The target was a YbgA family protein from Clostridium.

Target sequence: MTIKEDRKNIDILWSKYKYVVMERSYKEYKEISKNIGLNNYTYKEFNEKLNKVIKEAPMKSQVINTVHHIWGYFKKVATEEEKTCLFEMIKEFEENRKDLTEIKKLLKEYAIKYESKYLLHSYYFDYN

Starting minibinder: SFMAAIALAQYIFSEELDEFIEKLKEKFKDEENGKEIVNEIKLSIQDEFWEVMAELEEIWWELQ

Predicted starting complex, target first:
């Protein structure tokens, strides 16, 4: 695999796993983002790093941070009712009255409604 | 690559925001509701940045 094909495969794989990583470890999200930006990975190195991180469970504060990032996909198009619905659910999640599956179900409904192709090709909705 | 530029921007933003927020925490440590004020500033800055990043990521996908 050429360096150019390696780079393209890393980019595609990162686009699928970025939010899966982010909700598990903000530290690892920052480190991987840095190394991708600096072109510091072979595909093998990247894949090994990725597989290690995605085995960890989501962490509450990082889940909430990730949902705030994903809101950016809908901010210009969502209704006030949709905004209120999501942010009330974030509060309920923080207070242990909702779980992550319920948040991801809502976010997927918004991604489908507003045709976010980046989010829909992501594995974010496939992980809990 | 375009994704590398996006990733680097996100890394730099995250580092700069963390540093800025630490300075704000020190500035507002003795203020009534200081933690809420700092959090609101943080969320407002993140909100704008992530809106821009979402647009760039959708463009990147269209180019694939």
């Amino acid at each position: 695999m050429t360096i150019k094909e390696d780079r393209k495969n890393i980019d595609i794989l990162w686009s699928k796993y970025k939010y899966v990583v982010m909700e598990r470890s903000y530290k690892e999200y920052k480190e991987i983002s840095k190394n991708i930006g600096l072109n510091n990975y072979t595909y093998k190195e990247f894949n090994e790093k990725l597989n290690k991180v995605i085995k960890e469970a989501p962490m509450k504060s990082q889940v909430i941070n990730t949902v705030h990032h994903i809101w950016g996909y809908f901010k210009k198009v969502a209704t006030e009712e949709e905004k209120t619905c999501l942010f009330e659910m974030i509060k309920e999640f923080e207070e242990n009255r909702k779980d992550l599956t319920e948040i991801k179900k809502l976010l997927k409904e918004y991604a489908i409604k507003y045709e976010s192709k980046y989010l829909l090709h992501s594995y974010y909705f496939d992980y809990n | 690559s375009f994704m590398a530029a996006i990733a680097l921007a996100q890394y730099i933003f995250s580092e700069e925001l963390d540093e800025f927020i630490e300075k704000l925490k020190e500035k507002f440590k003795d203020e009534e509701n200081g933690k809420e004020i700092v959090n609101e500033i943080k969320l407002s800055i993140q909100d704008e940045f992530w809106e821009v990043m979402a647009e760039l990521e959708e463009i990147w996908w269209e180019l694939q």

All structures and outcomes described here were predicted by computation rather than measured.

## Candidate 1: A54M/W60M

A54M/W60M was worth a look, because it severely impaired predicted binding relative to the starting design. On the binder's second helix, Ala54 had rested against target Gly72 and Tyr73, and Trp60 against target Asp11, Ile12, Ser15 and Tyr118. The mutant could not be placed reliably. Crowding at 54 or loss of the broad ring at 60 could have been responsible.

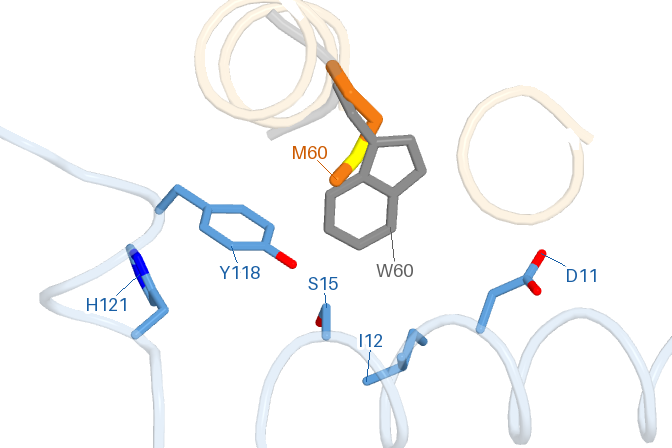
W60M near target Asp11, Ile12, Ser15 and Tyr118, with the old side chain gray, the new one orange and target residues blue. Throughout, dashed lines are the polar contacts of just the one model drawn; the description keeps to bonds found in a majority of the models.

## Candidate 2: M53V

With M53V, predicted binding went down. Met53, on helix 2, had no stable target contact, and valine only grazed target Lys18. Elsewhere, binder Ser14 lost its hydrogen bond to target Tyr26, and binder Leu43 left target His68. Beta-branched valine suits helices less well than methionine, so the effect may have been indirect.

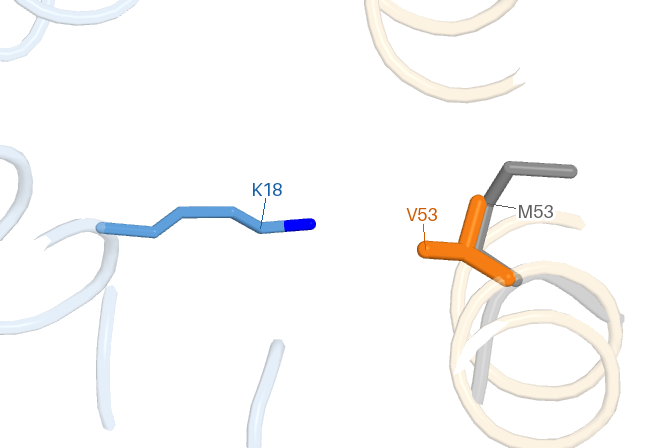
M53V beside target Lys18.

## Candidate 3: Q46L/D47S

According to the structural model, Q46L/D47S decreased binding. On helix 2, Gln46 had lightly touched target Asn65 and His69, whereas nonpolar leucine found no lasting partner. Ser47 replaced aspartate's salt bridge to target Lys75 with a hydrogen bond, and helix 1 lost hydrogen bonds to target Lys18 and Tyr26.

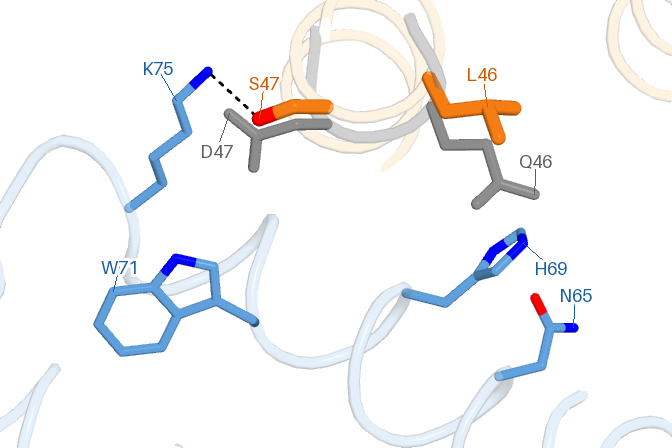
Q46L/D47S with target Asn65, His69, Trp71 and Lys75.

## Candidate 4: D47S

Our model estimated that D47S alone did not appreciably change binding. Serine's hydrogen bond to target Lys75 apparently substituted adequately for the salt bridge. This pointed to Q46L as the liability in the previous pair. The starting design remained the running best.

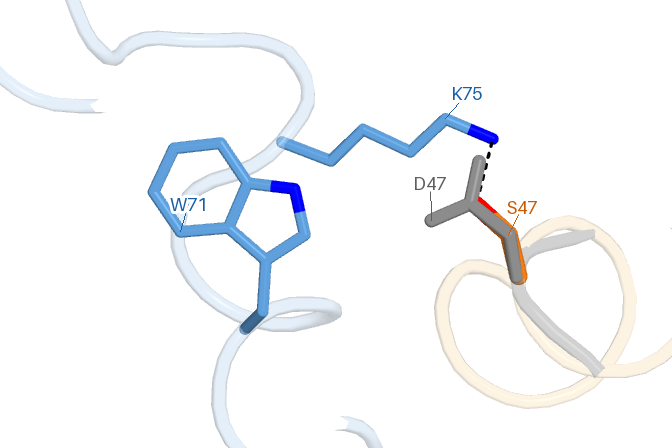
D47S with target Trp71 and Lys75.

## Candidate 5: W61Y

Under W61Y, the modelled interface became neither stronger nor weaker. Near the end of helix 2, tyrosine kept tryptophan's packing against target Lys117 and His121 and also reached Tyr118. A smaller aromatic ring seemed sufficient for this surface.

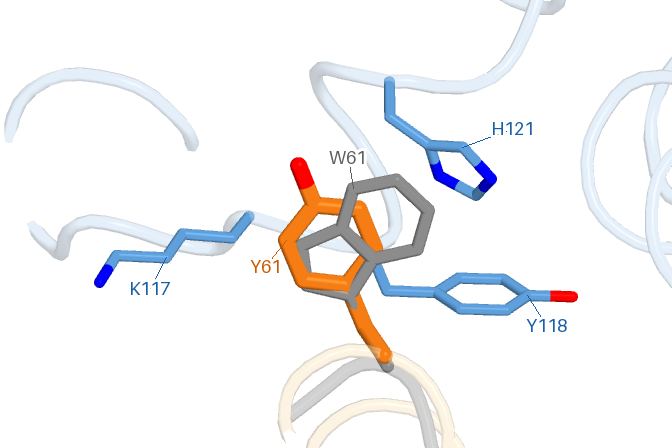
W61Y with target Lys117, Tyr118 and His121.

## Candidate 6: Y11R/D47N

The Y11R/D47N variant was predicted to bind far less avidly than the running best. On helix 1, Tyr11 had lain across target Lys30, Ser33 and Lys34. Arginine merely brushed Lys34, perhaps repelled by the lysines, while neutral Asn47 lost the salt bridge to target Lys75. Serine's tolerance at 47 cast suspicion on Y11R, although neither mutation was tested alone.

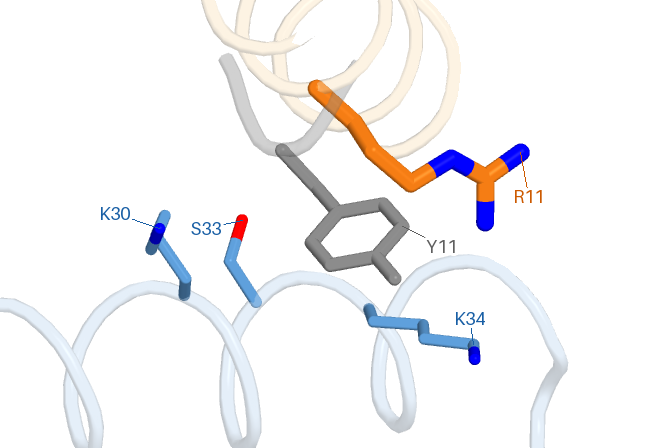
Y11R with target Lys30, Ser33 and Lys34.

## Candidate 7: E48P/E58V

E48P/E58V deserved attention, because it impaired predicted binding. Binder positions 47 and 48 both lost salt bridges to target Lys75, and proline may have distorted helix 2. Val58 still touched target Tyr73 but could not reproduce glutamate's hydrogen bonds to target Ser116 and the backbone of Lys117 and Tyr118.

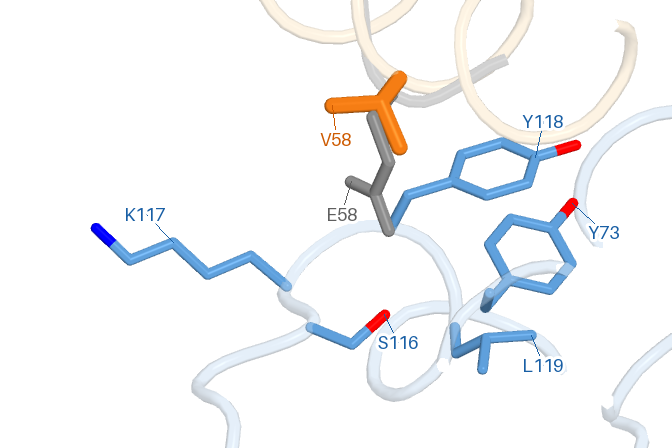
E58V with target Tyr73, Ser116, Lys117 and Tyr118.

## Candidate 8: A7K/E51D

With A7K/E51D, computed binding fell sharply, and no dependable bound arrangement emerged. Binder Ala7 had nestled against target Ser33 and Ile36, where lysine may have been too long. Binder Glu51 had formed salt bridges with target Lys75 and Lys76, which the shorter aspartate might have struggled to reach.

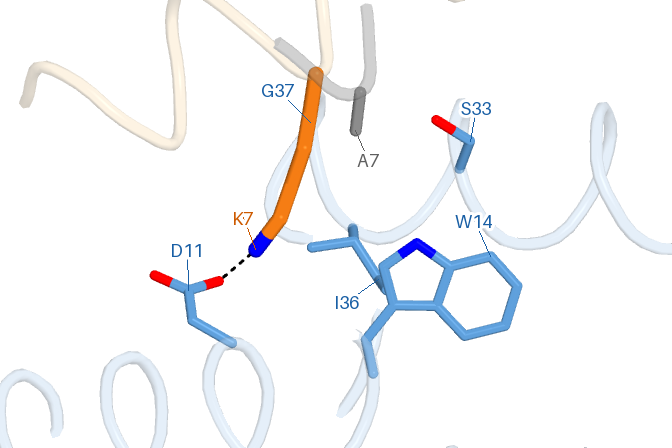
A7K with target Trp14, Ser33, Ile36 and Gly37.

## Candidate 9: A7T

According to the model, A7T left binding essentially unaffected. Threonine preserved alanine's packing against target Ser33 and Ile36, suggesting that this helix 1 position had room for a modestly larger side chain.

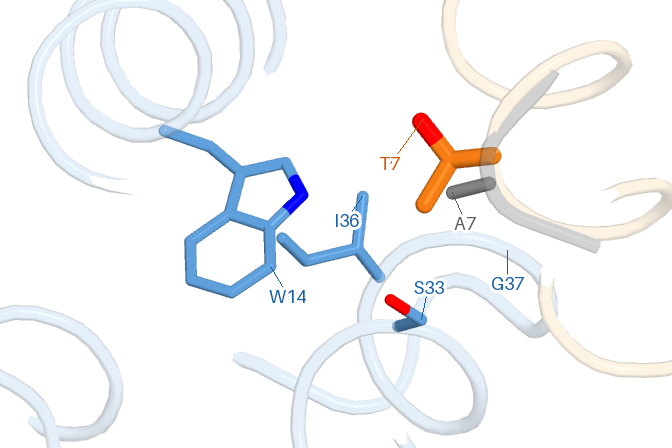
A7T with target Trp14, Ser33, Ile36 and Gly37.

## Candidate 10: S14Q/E62A

Our model estimated that S14Q/E62A made little difference to binding. On helix 1, Gln14 kept the hydrogen bond to target Tyr26 and extended its packing to that residue and Tyr29. Ala62, near the binder's end, gave up only a glancing contact with target Lys117. The extra packing brought no evident net benefit.

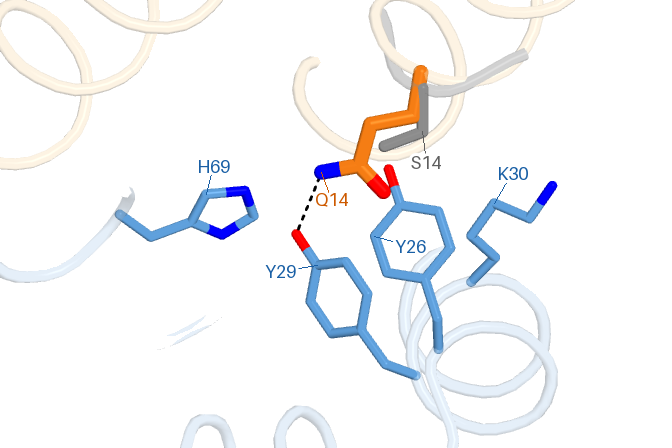
S14Q with target Tyr26, Tyr29 and Lys30.

## Candidate 11: E15K/E55D

Under E15K/E55D, the predicted interface stayed about as strong. Reversing the charge at binder position 15 removed a salt bridge to target Lys30, which thus appeared dispensable, possibly because binder Asp18 also paired with that lysine. On helix 2, Asp55 retained the bridge to target Lys76, although Glu51 lost its own.

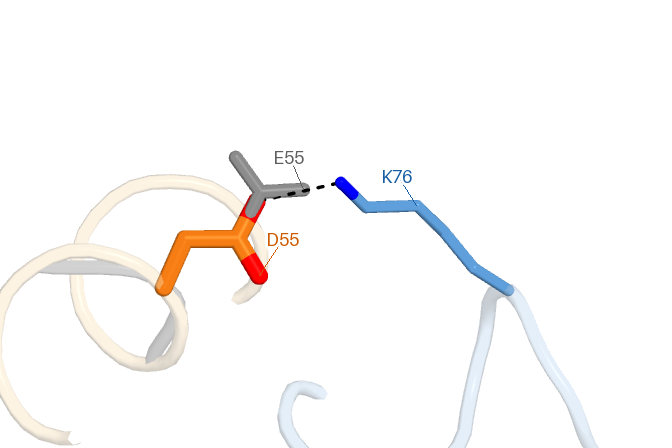
E55D beside target Lys76.

## Candidate 12: L8G/E48Q

The L8G/E48Q variant was expected to bind about as well as the running best, still the starting design. Binder Leu8's packing against target Gly37 and binder Glu48's salt bridge to target Lys75 both dwindled to faint contacts. Neither interaction seemed essential.

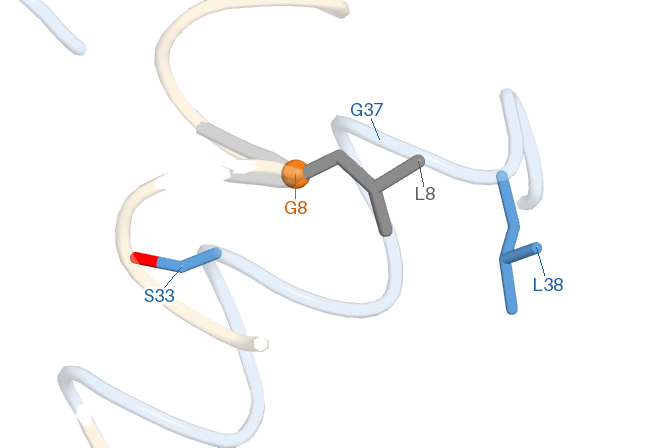
L8G with target Ser33, Gly37 and Leu38.

## Candidate 13: F49W/W50G

F49W/W50G was worth a look, because it improved predicted binding. On helix 2, Trp50 had packed against and hydrogen-bonded to target His69, while Phe49 had no consistent target contact. Now Trp49 lay against His69, and Gly50 skimmed the surface. Binder Met3 gained packing against target Trp14 and Ser15, though some other contacts were lost. Moving the bulky ring may have let the binder settle differently, but neither mutation could be credited alone. The pair became the running best.

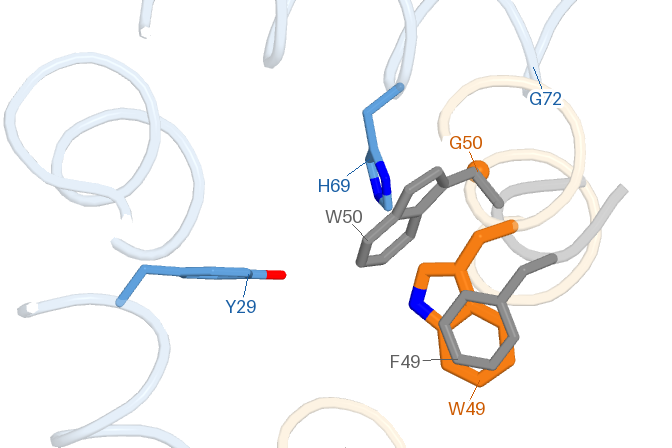
F49W/W50G with target Tyr29, His69 and Gly72.

## Candidate 14: E57I/E62M

With E57I/E62M, predicted binding dropped steeply. On helix 2, Glu57 had made a salt bridge to target Lys18 and hydrogen bonds to target Tyr19 and Tyr73. Isoleucine offered only packing, against target Lys18 and Tyr118. Since binder Glu62 had scarcely engaged the target and Met62 made no stable contact, the broken polar network was the likelier cause.

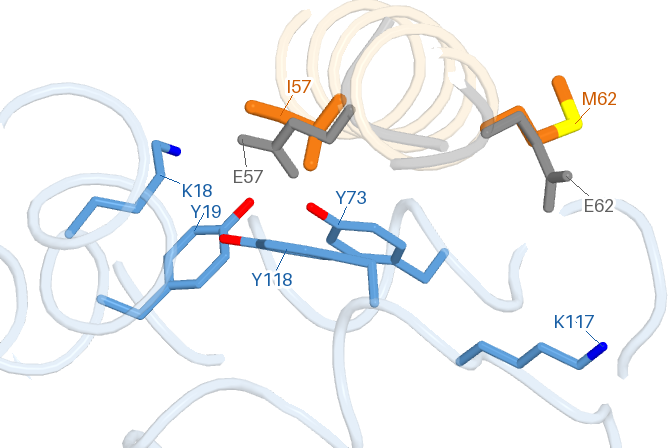
E57I/E62M with target Lys18, Tyr19, Tyr73 and Lys117.

## Candidate 15: D47S

According to the structural model, D47S, now added to F49W/W50G, increased binding. Binder Asp47 had touched target Trp71 and paired with target Lys75; serine instead hydrogen-bonded to the backbone of target His68. Binder Gln46 gained packing against target His69, and binder Glu55 a salt bridge to target Lys76.

The same mutation had been neutral earlier, so its value evidently depended on its neighbors. Perhaps removing Trp50 let the short serine approach the target backbone. D47S was carried forward.

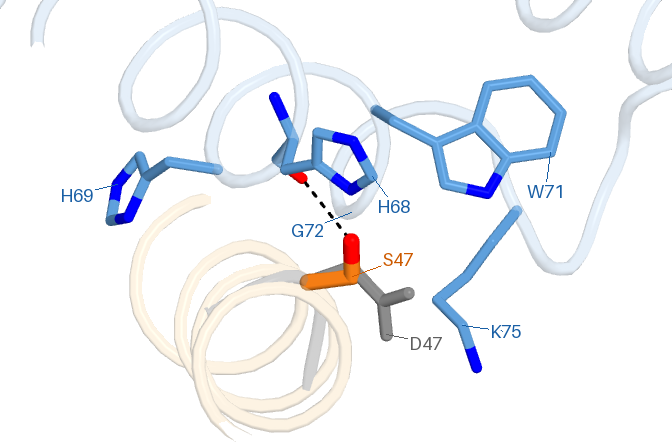
D47S with target His68, His69, Trp71 and Lys75.

## Candidate 16: E57Y/E58D

Our model estimated that E57Y/E58D greatly diminished binding. Binder Tyr57, like isoleucine before it, rested against target Lys18 and Tyr118 without glutamate's polar bonds. Binder Asp58 kept the charge but lost the hydrogen bonds to the backbone of target Lys117 and Tyr118, plausibly because it was too short. Either change could have contributed.

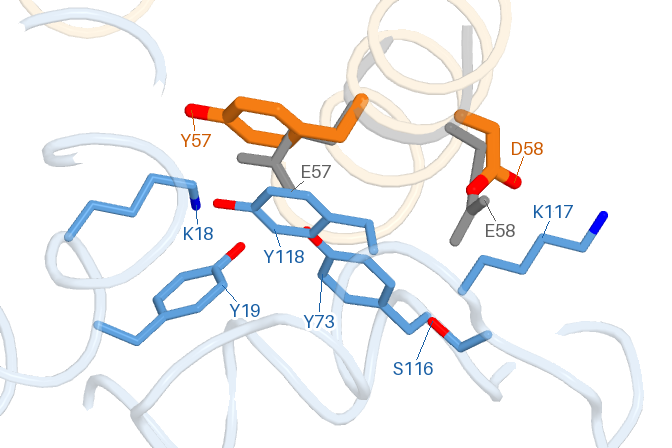
E57Y/E58D with target Lys18, Tyr19, Lys117 and Tyr118.

## Candidate 17: S14A/W61F

Under S14A/W61F, the modelled interface was about as strong as before, and the running best stood. Binder Ala14 lost the hydrogen bond to target Tyr26 but still packed against it and Lys30. Binder Phe61 covered target Lys117, Tyr118 and His121, as tyrosine had, again suggesting that various aromatic rings could serve there.

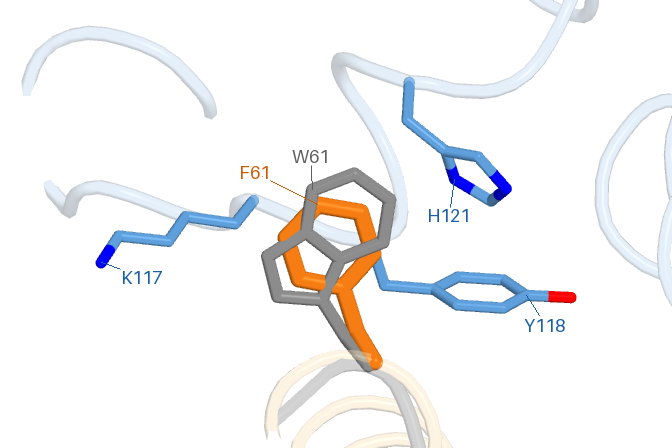
W61F with target Lys117, Tyr118 and His121.

## What the predictions favored

The best design carried D47S/F49W/W50G. It was predicted to bind far better than the start, with a confidently modelled interface.

Final sequence: SFMAAIALAQYIFSEELDEFIEKLKEKFKDEENGKEIVNEIKLSIQSEWGEVMAELEEIWWELQ

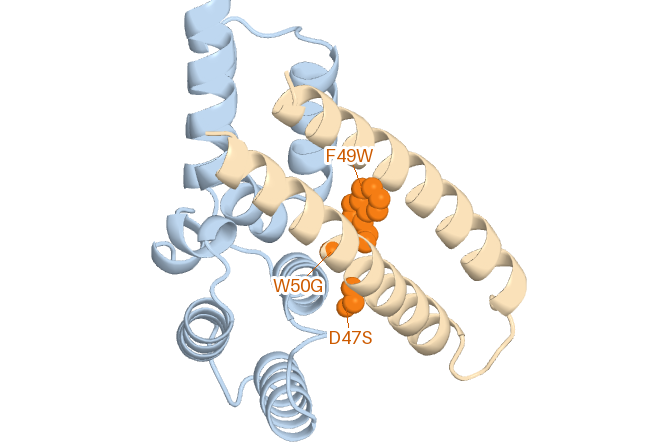
The final complex, with the target pale blue, the binder pale orange and the D47S/F49W/W50G side chains as orange spheres.

On binder helix 2, the predictions favored glutamate at 57, bonding to target Lys18, Tyr19 and Tyr73, and at 58, reaching the backbone of target Lys117 and Tyr118. They favored keeping small Ala54, broad Trp60 and an aromatic ring at 61. Around target His68 and His69, they preferred polar Gln46, flexible Met53 and Ser47 combined with Trp49 and Gly50, although Trp49 itself was not a steady contact in the final model.

On binder helix 1, they favored a small residue at 7 and tyrosine at 11, while 8, 14 and 15 tolerated change. Acidic side chains complemented target Lys30, Lys75 and Lys76, but several of those salt bridges were expendable.

The predictions argued against valine at binder position 53 and leucine at 46. Less certainly, because the mutations came in pairs, they also disfavored replacing Glu57, Glu58 or Trp60, long side chains at 7 or 54, arginine at 11 and proline within helix 2.